Mutating a minibinder against Schleiferilactobacillus prebacteriocin

The target is prebacteriocin from Schleiferilactobacillus.

Target sequence: MNTKEKKLFQALDQAYMDPDVKKDPSLTAMIEENAEVLNASDSNDAYIHAVANLANGISQYYLTHRGVPEVLMSIYQLIKADIPEAHVDADYYRKKAEAIGLSFFPVIFH

Starting binder sequence: MDELKEEFVKAAMEYDPDISEEEAEELWEEVNNIFIQVQFELYEESGDQLDDEKVEEVRAKLVEIALEALKNGLSYREIKKLIRDLFEEALS

A model of the two together, with the target as the first chain:
């Protein structure tokens, strides 16, 4: 596991034990799922996938709860420079078969 | 909510005969996700909750932003800047 993956996995492990996270099944599920992604593979793709999932999940949590536990804010600070961008120009849209797995789905959690 | 999404998809398909319904929906979801991301970023930067009324003012303009993105081939960064500028204006 590379340095960034190690740091993120350690942060997820700490978040899993946090009282504010343990109270909320959606947060515990988010933490468990992304820790498993990192544990299953050492690839950069696994890291980026987890980063995208966490960024989306934290943003959605904020939208519905009007706040975010401090431990999740710390995770956001750790990953924010690595959050993948989406491409929305017309060429990317019309090439949908090419883009299915690479440019949209990591950012669009649903 | 789906009313703005349906409004955009209809307008997009009328504008571009080559766009599929699925492609239009994907563009909408991307723009909506950028909108959500900007809300969280502003909260994270200021530490303050965003005014719900002002958020709805910006949300009401998302169809226009999505159509602009389609018509002019706007990048992620350009769409995000448009949304952030709307928030700056609404929150001023």
């Amino acid at each position: 596991m590379n340095t960034k993956e190690k740091k993120l996995f350690q942060a997820l492990d700490q978040a899993y034990m946090d009282p504010d996270v343990k109270k909320d099944p959606s947060l515990t599920a988010m933490i468990e799922e992304n820790a498993e992604v990192l544990n299953a593979s050492d690839s950069n793709d696994a890291y980026i996938h987890a980063v995208a999932n966490l960024a989306n999940g934290i943003s959605q949590y904020y939208l519905t709860h009007r706040g975010v536990p401090e431990v999740l804010m710390s995770i956001y600070q750790l990953i924010k420079a690595d959050i993948p961008e989406a491409h929305v120009d017309a060429d990317y849209y019309r090439k949908k078969a090419e883009a299915i797995g690479l440019s949209f789905f990591p950012v669009i959690f649903h | 909510m789906d009313e703005l999404k349906e409004e955009f998809v209809k307008a997009a398909m009328e504008y571009d005969p080559d766009i599929s319904e699925e492609e239009a929906e994907e563009l909408w979801e991307e723009v909506n996700n950028i909108f959500i991301q900007v809300q969280f970023e502003l909260y994270e930067e200021s530490g303050d909750q965003l005014d719900d009324e002002k958020v709805e003012e910006v949300r009401a303009k998302l169809v226009e932003i999505a159509l602009e993105a389609l018509k002019n081939g706007l990048s992620y960064r350009e769409i995000k800047k448009l949304i952030r500028d709307l928030f700056e204006e609404a929150l001023s």

All structures and binding effects described here are predicted by computation rather than measured in a laboratory.

1. Problem: Binder N33, in helix 2, has no steady contact with the target. Does the N33Y mutant outperform the starting design? Solution: No, they are predicted to perform alike. The binder shifts, but the tyrosine only grazes target N56, apparently adding little. The start remains the working design.

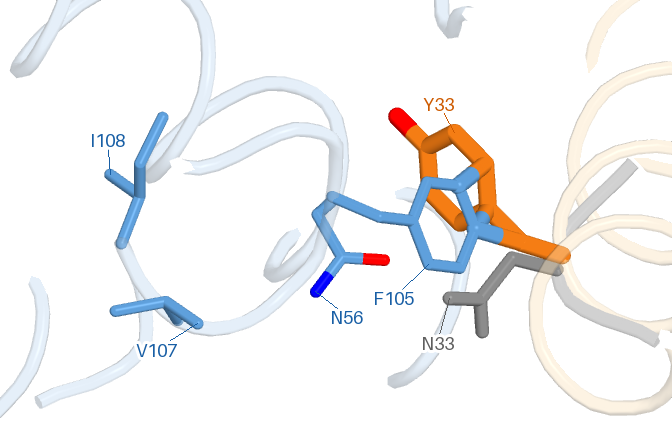
N33Y near target N56, F105, V107 and I108, with the old side chain gray, the new one orange and target residues blue. Dashes in these pictures mark polar contacts in a single prediction; some don't hold up in repeat predictions, and the text doesn't count them.

2. Problem: Binder Q39, in helix 2, lightly touches target Y62 and L63. Does Q39F cost anything in binding? Solution: Yes, predicted binding falls sharply. The mutant cannot be placed reliably on the target, so no contacts explain the loss, though a rigid ring may fit less easily than flexible glutamine.

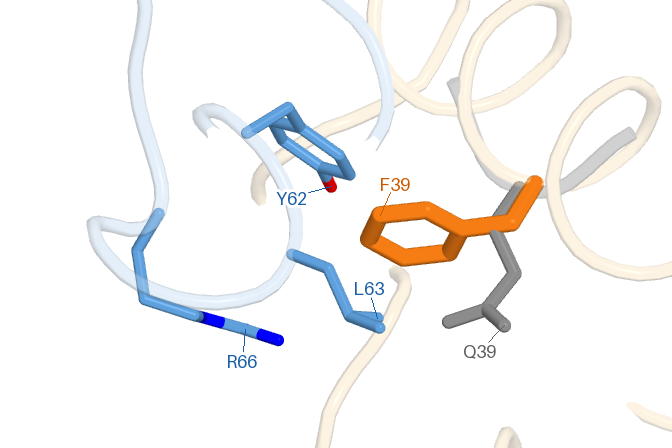
Q39F laid onto the earlier design's pose, beside target Y62, L63 and R66.

3. Problem: Binder N32, in helix 2, has no steady partner, and loop residue S75 brushes target V88. What happens to binding with N32H/S75G? Solution: Predicted binding increases greatly, and this becomes the working design. Neither new residue gains a contact, but the binder shifts, bringing its L27, I36 and Q39 against target A90, Q60 and Y62, respectively. Glycine's backbone freedom may permit a better fit, although neither mutation is tested alone.

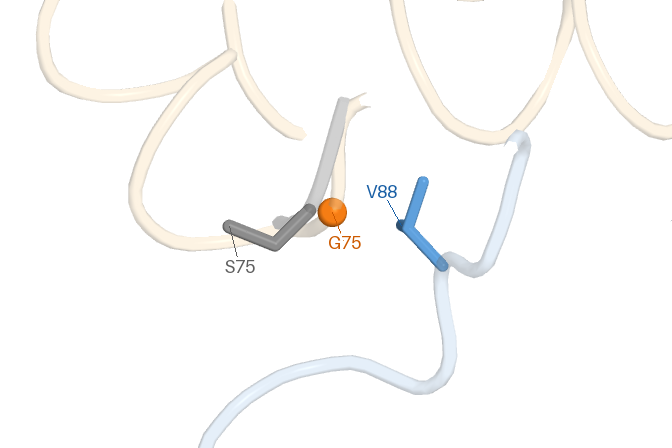
S75G near target V88, with the old binder laid onto the new pose.

4. Problem: Binder loop residue L74 grazes target A90 and D91, while R77, in helix 4, forms a salt bridge with target E85. Is L74Y/R77Q an improvement? Solution: No, it is a large predicted regression. The tyrosine only brushes target D89, the glutamine hydrogen-bonds to target E85, and binder I36 leaves target Q60. Losing the charge pair may contribute, but so may the larger loop residue.

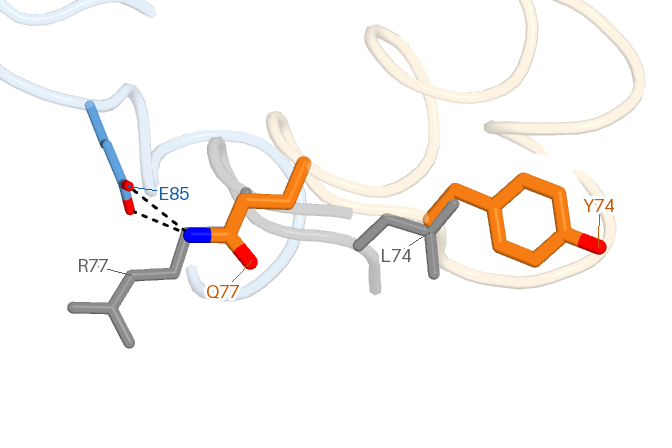
L74Y/R77Q, shown with target E85.

5. Problem: Binder E30, in helix 2, rests on target V88, and binder Y76, in helix 4, lies against target E85, A86 and V88. Is E30M/Y76W worth synthesizing for tighter binding? Solution: No, it is expected to bind far worse. The methionine merely skims target A86 and V88, and the tryptophan keeps only target E85 and A86. The binder shifts and its I36 and Q39 lose contacts, suggesting that the pair unsettles helix 2.

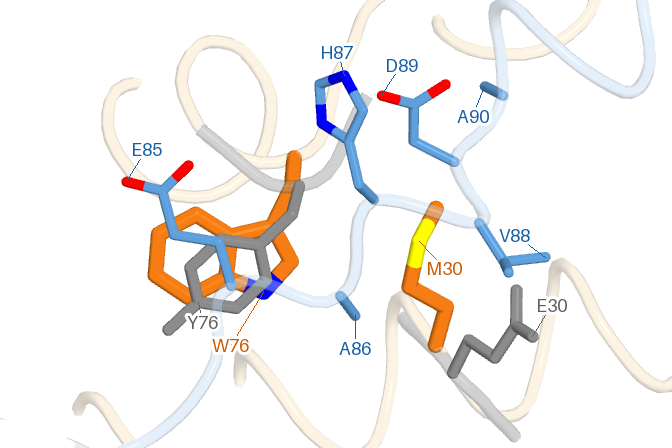
E30M/Y76W beside the target stretch from E85 to A90.

6. Problem: Binder F40, in helix 2, nestles among target I58, S59, Y62, M73 and Y76, while the binder's own Y76 meets target E85, A86 and V88. Does F40W/Y76F outperform the working design? Solution: No, it is predicted to underperform badly. The tryptophan adds target V68, but the new phenylalanine loses target V88, and binder Q39 and E44 each lose a packing contact. The larger ring may displace its neighbors, though the missing tyrosine hydroxyl could also matter.

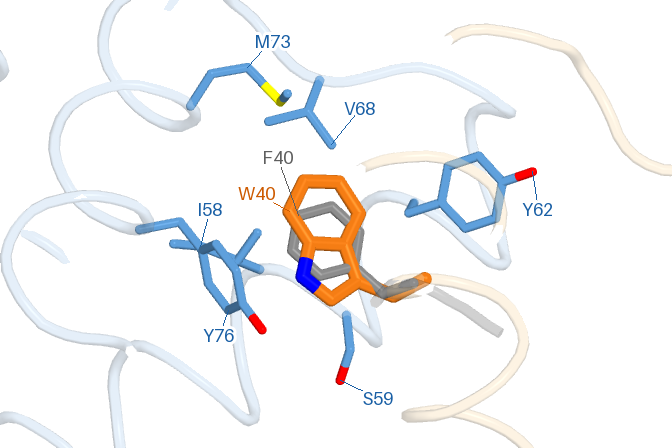
F40W among target I58, S59, Y62, V68, M73 and Y76.

7. Problem: Binder E41, in helix 2, grazes target Y76. Binder loop residue Q49 leans on target R66 and hydrogen-bonds to its backbone and to target Y62. Is there a cost to E41D/Q49E? Solution: Yes, a large predicted loss, with no dependable bound arrangement. Charged glutamate cannot donate hydrogen bonds as glutamine does, which is a plausible cause, but the shorter aspartate may share the blame.

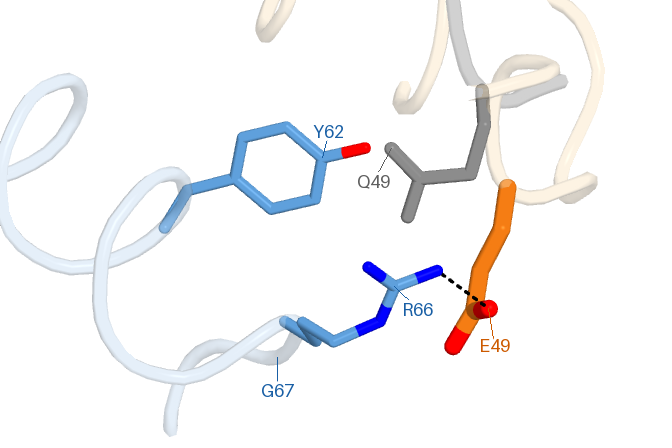
Q49E near target Y62, R66 and G67.

8. Problem: Binder E23, in helix 2, lies against target Y93. What does E23V do to binding? Solution: Computed binding decreases steeply. Valine still meets target Y93, but binder L27, I36 and Q39 lose their packing against target A90, Q60 and Y62. A short, branched residue less suited to helices may alter how the whole helix sits.

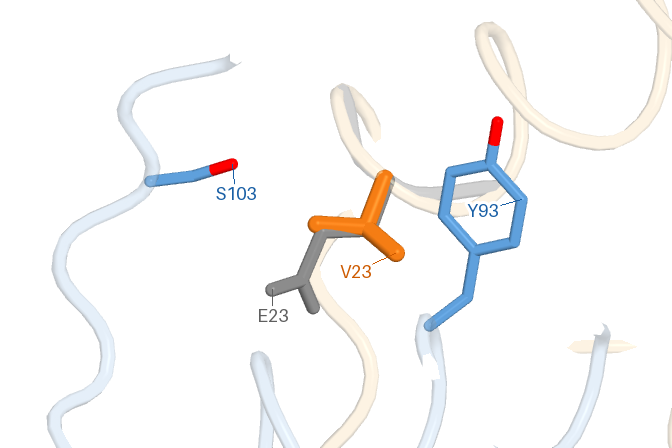
E23V near target Y93 and S103, with the old binder laid onto the new pose.

9. Problem: Binder Q37, in helix 2, just reaches target S59. Does Q37R improve binding? Solution: No, the prediction is a regression. Arginine meets target A55 and hydrogen-bonds to target S59, but binder I36 loses target Q60, and binder Q39 loses contacts with target Y62 and R66. Accommodating the longer side chain seems to cost more than it gains.

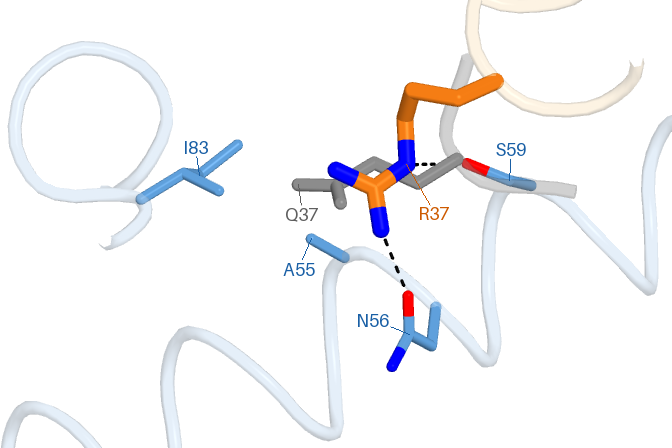
Q37R with target A55, N56, S59 and I83.

10. Problem: Binder loop residue D16 has no steady contact in the working design, and D52, in helix 3, forms a salt bridge with target R66. Is D16Y/D52N worth making for tighter binding? Solution: Probably not, as predicted binding is about unchanged, and the mutant is set aside. The tyrosine lies against target R94 and A97, the asparagine hydrogen-bonds to target R66, and binder N33 gains a hydrogen bond to target Q60. These contacts may offset the lost salt bridge.

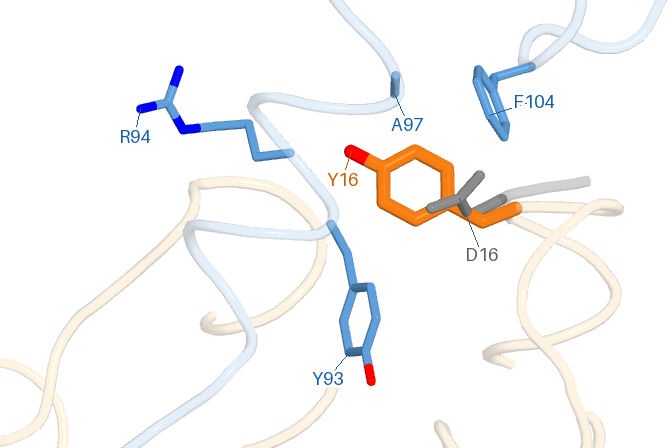
D16Y near target Y93, R94, A97 and F104.

11. Problem: Binder loop residue L50 hydrogen-bonds through its backbone to target R66. Does L50N outperform the working design? Solution: No, it falls far short in the prediction, and no trustworthy placement emerges. Asparagine offers the same backbone atoms, so leucine's side chain may be holding the loop in shape.

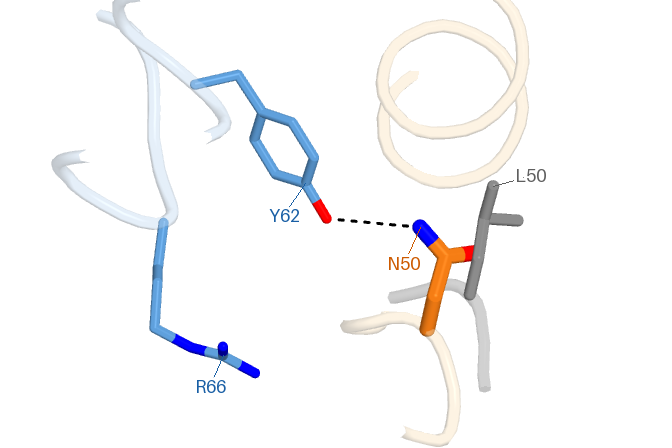
L50N beside target Y62 and R66.

12. Problem: Binder E44, in helix 2, rests on target M73 and Y76, hydrogen-bonds to target Q77 and forms a salt bridge with target K80. Does E44L cost any binding? Solution: No, it gains predicted binding and becomes the working design. Leucine gives up both polar links but keeps target M73 and Y76, whose largely nonpolar surfaces probably suit it better than a charge. The binder shifts, and its N33, Q37 and E41 gain hydrogen bonds to target Q60, N56 and Y76, respectively, while its E30 and Q39 lose contacts.

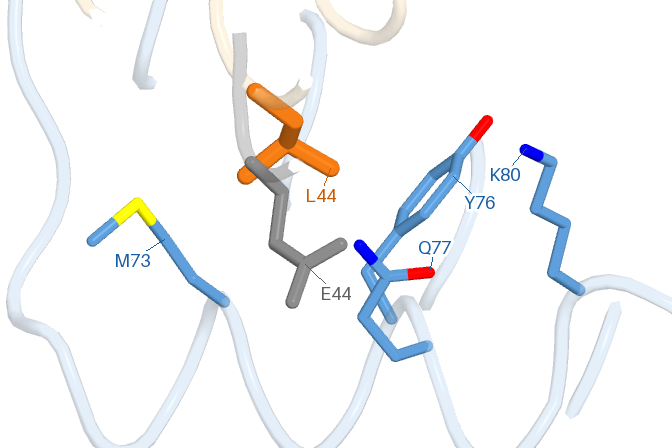
E44L with target M73, Y76, Q77 and K80.

13. Problem: Binder loop residue G75 now has no steady target contact. What happens with G75D? Solution: Modelled binding stays about level, so glycine is retained. Aspartate brushes target D91, and binder N33 loses its hydrogen bond to target Q60. This design evidently does not depend on glycine's flexibility here.

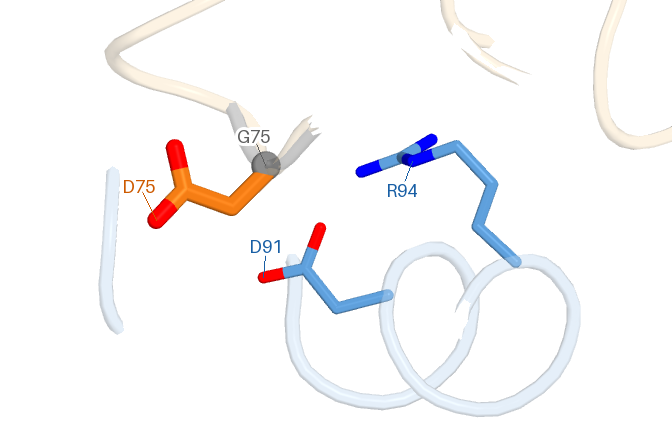
G75D near target D91 and R94.

14. Problem: Binder E23 now grazes target K96, and binder Y76 lies against target I83, P84 and H87. Is E23R/Y76M an improvement? Solution: No, predicted binding regresses. The arginine only skims target Y93, and the methionine scarcely reaches target I83 and P84. The binder shifts, and its Q49 stops packing against target R66. Losing the broad aromatic ring may hurt, but its effect cannot be separated from the charge reversal.

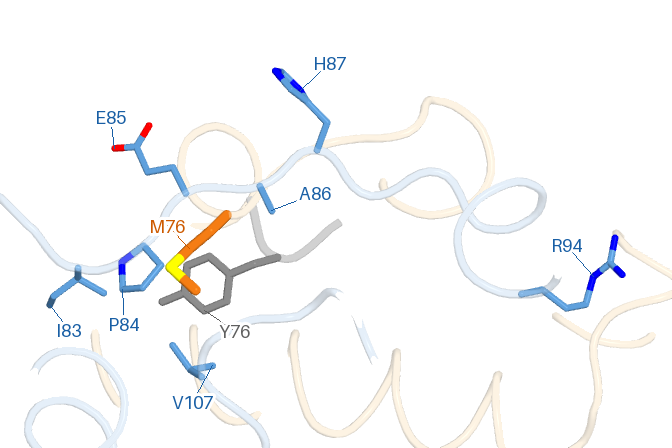
Y76M near target I83, P84, E85, A86 and H87.

15. Problem: Binder N72, in helix 3, makes no lasting contact with the target. Is N72T worth synthesizing for tighter binding? Solution: Probably not, since computed binding looks unchanged, and asparagine stays. Threonine finds no steady partner either, which likely explains the tie, although the binder shifts and its N33 loses the hydrogen bond to target Q60.

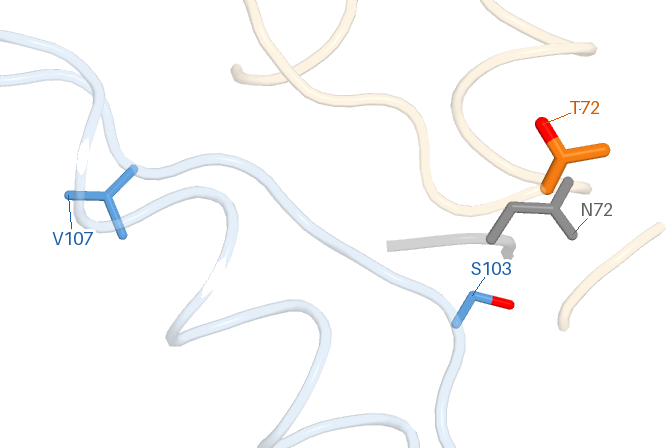
N72T, shown with target S103 and V107.

16. Problem: Binder Q49 still leans on target R66 and hydrogen-bonds to its backbone and to target Y62. Does Q49H outperform the working design? Solution: Yes, it is predicted to bind better and becomes the working design. Histidine preserves those contacts and also packs against target Y62, probably helping because it combines hydrogen bonding with a flat ring. As the binder shifts, its N33 trades the hydrogen bond to target Q60 for contact with target N56.

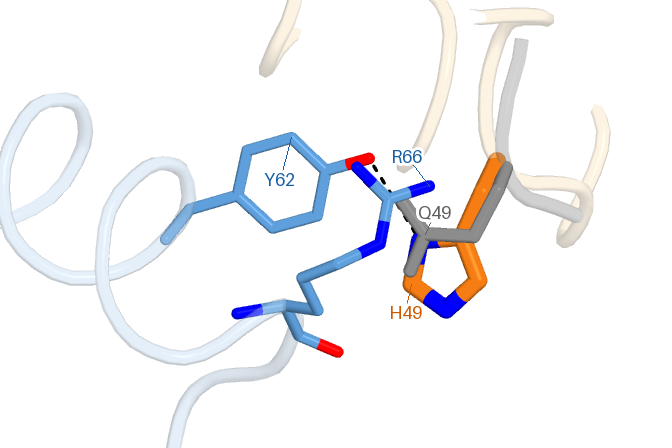
Q49H beside target Y62 and R66.

17. Problem: Binder Q39 now rests against target L63. Does Q39F carry a cost in this setting? Solution: Yes, predicted binding drops. The ring meets target Y62, L63 and R66, but the binder shifts. Its N33 leaves target N56, and its Y76 exchanges target I83 and P84 for target E85. These losses may outweigh the gains, which include new contacts from binder L50 and R77.

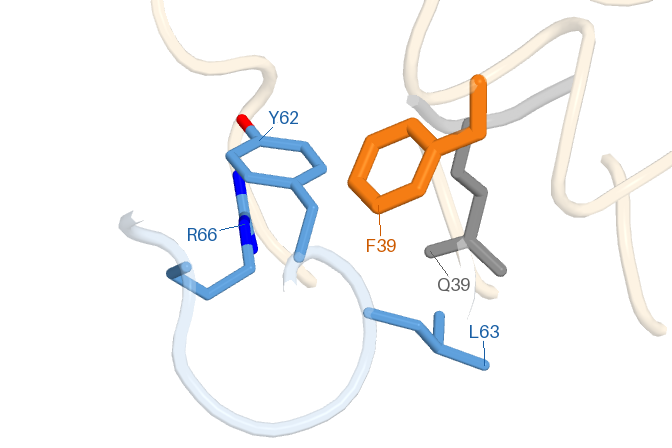
Q39F with target Y62, L63 and R66.

The best design overall carries N32H/E44L/Q49H/S75G. It is predicted to bind far better than the start, with a confidently modelled interface.

Final binder sequence: MDELKEEFVKAAMEYDPDISEEEAEELWEEVHNIFIQVQFELYLESGDHLDDEKVEEVRAKLVEIALEALKNGLGYREIKKLIRDLFEEALS

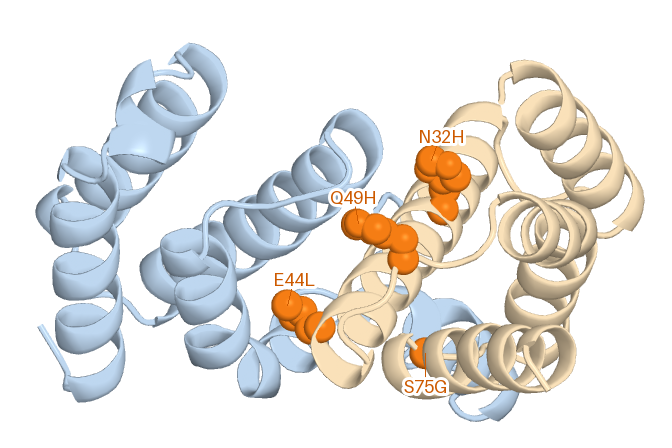
The final complex, with the target pale blue, the binder pale orange and side chains that differ from the start as orange spheres.

The predictions favor an interface built on binder helix 2. Its I36 covers target S59, Q60 and L63, its F40 sits among target I58, S59, Y62, V68 and Y76, and its Y43 meets target Y62. Binder Q37 and E41 add hydrogen bonds, while position 44 does better with nonpolar leucine than with a salt-bridging glutamate.

Around target Y62 and R66, they favor a hydrogen-bonding ring, histidine, at binder position 49, with leucine kept at 50. Binder D52 pairs with target R66, though that charge may be replaceable. Paired mutations suggest, less firmly, adopting N32H/S75G and keeping binder Y76 and R77, which lie against target P84.

The predictions argue against phenylalanine at binder position 39, arginine at 37, valine at 23 and asparagine at 50. Tryptophan at 40 and glutamate at 49 are also suspect, though neither is tested alone. A larger side chain that adds local contacts can still lower predicted binding when contacts elsewhere are lost.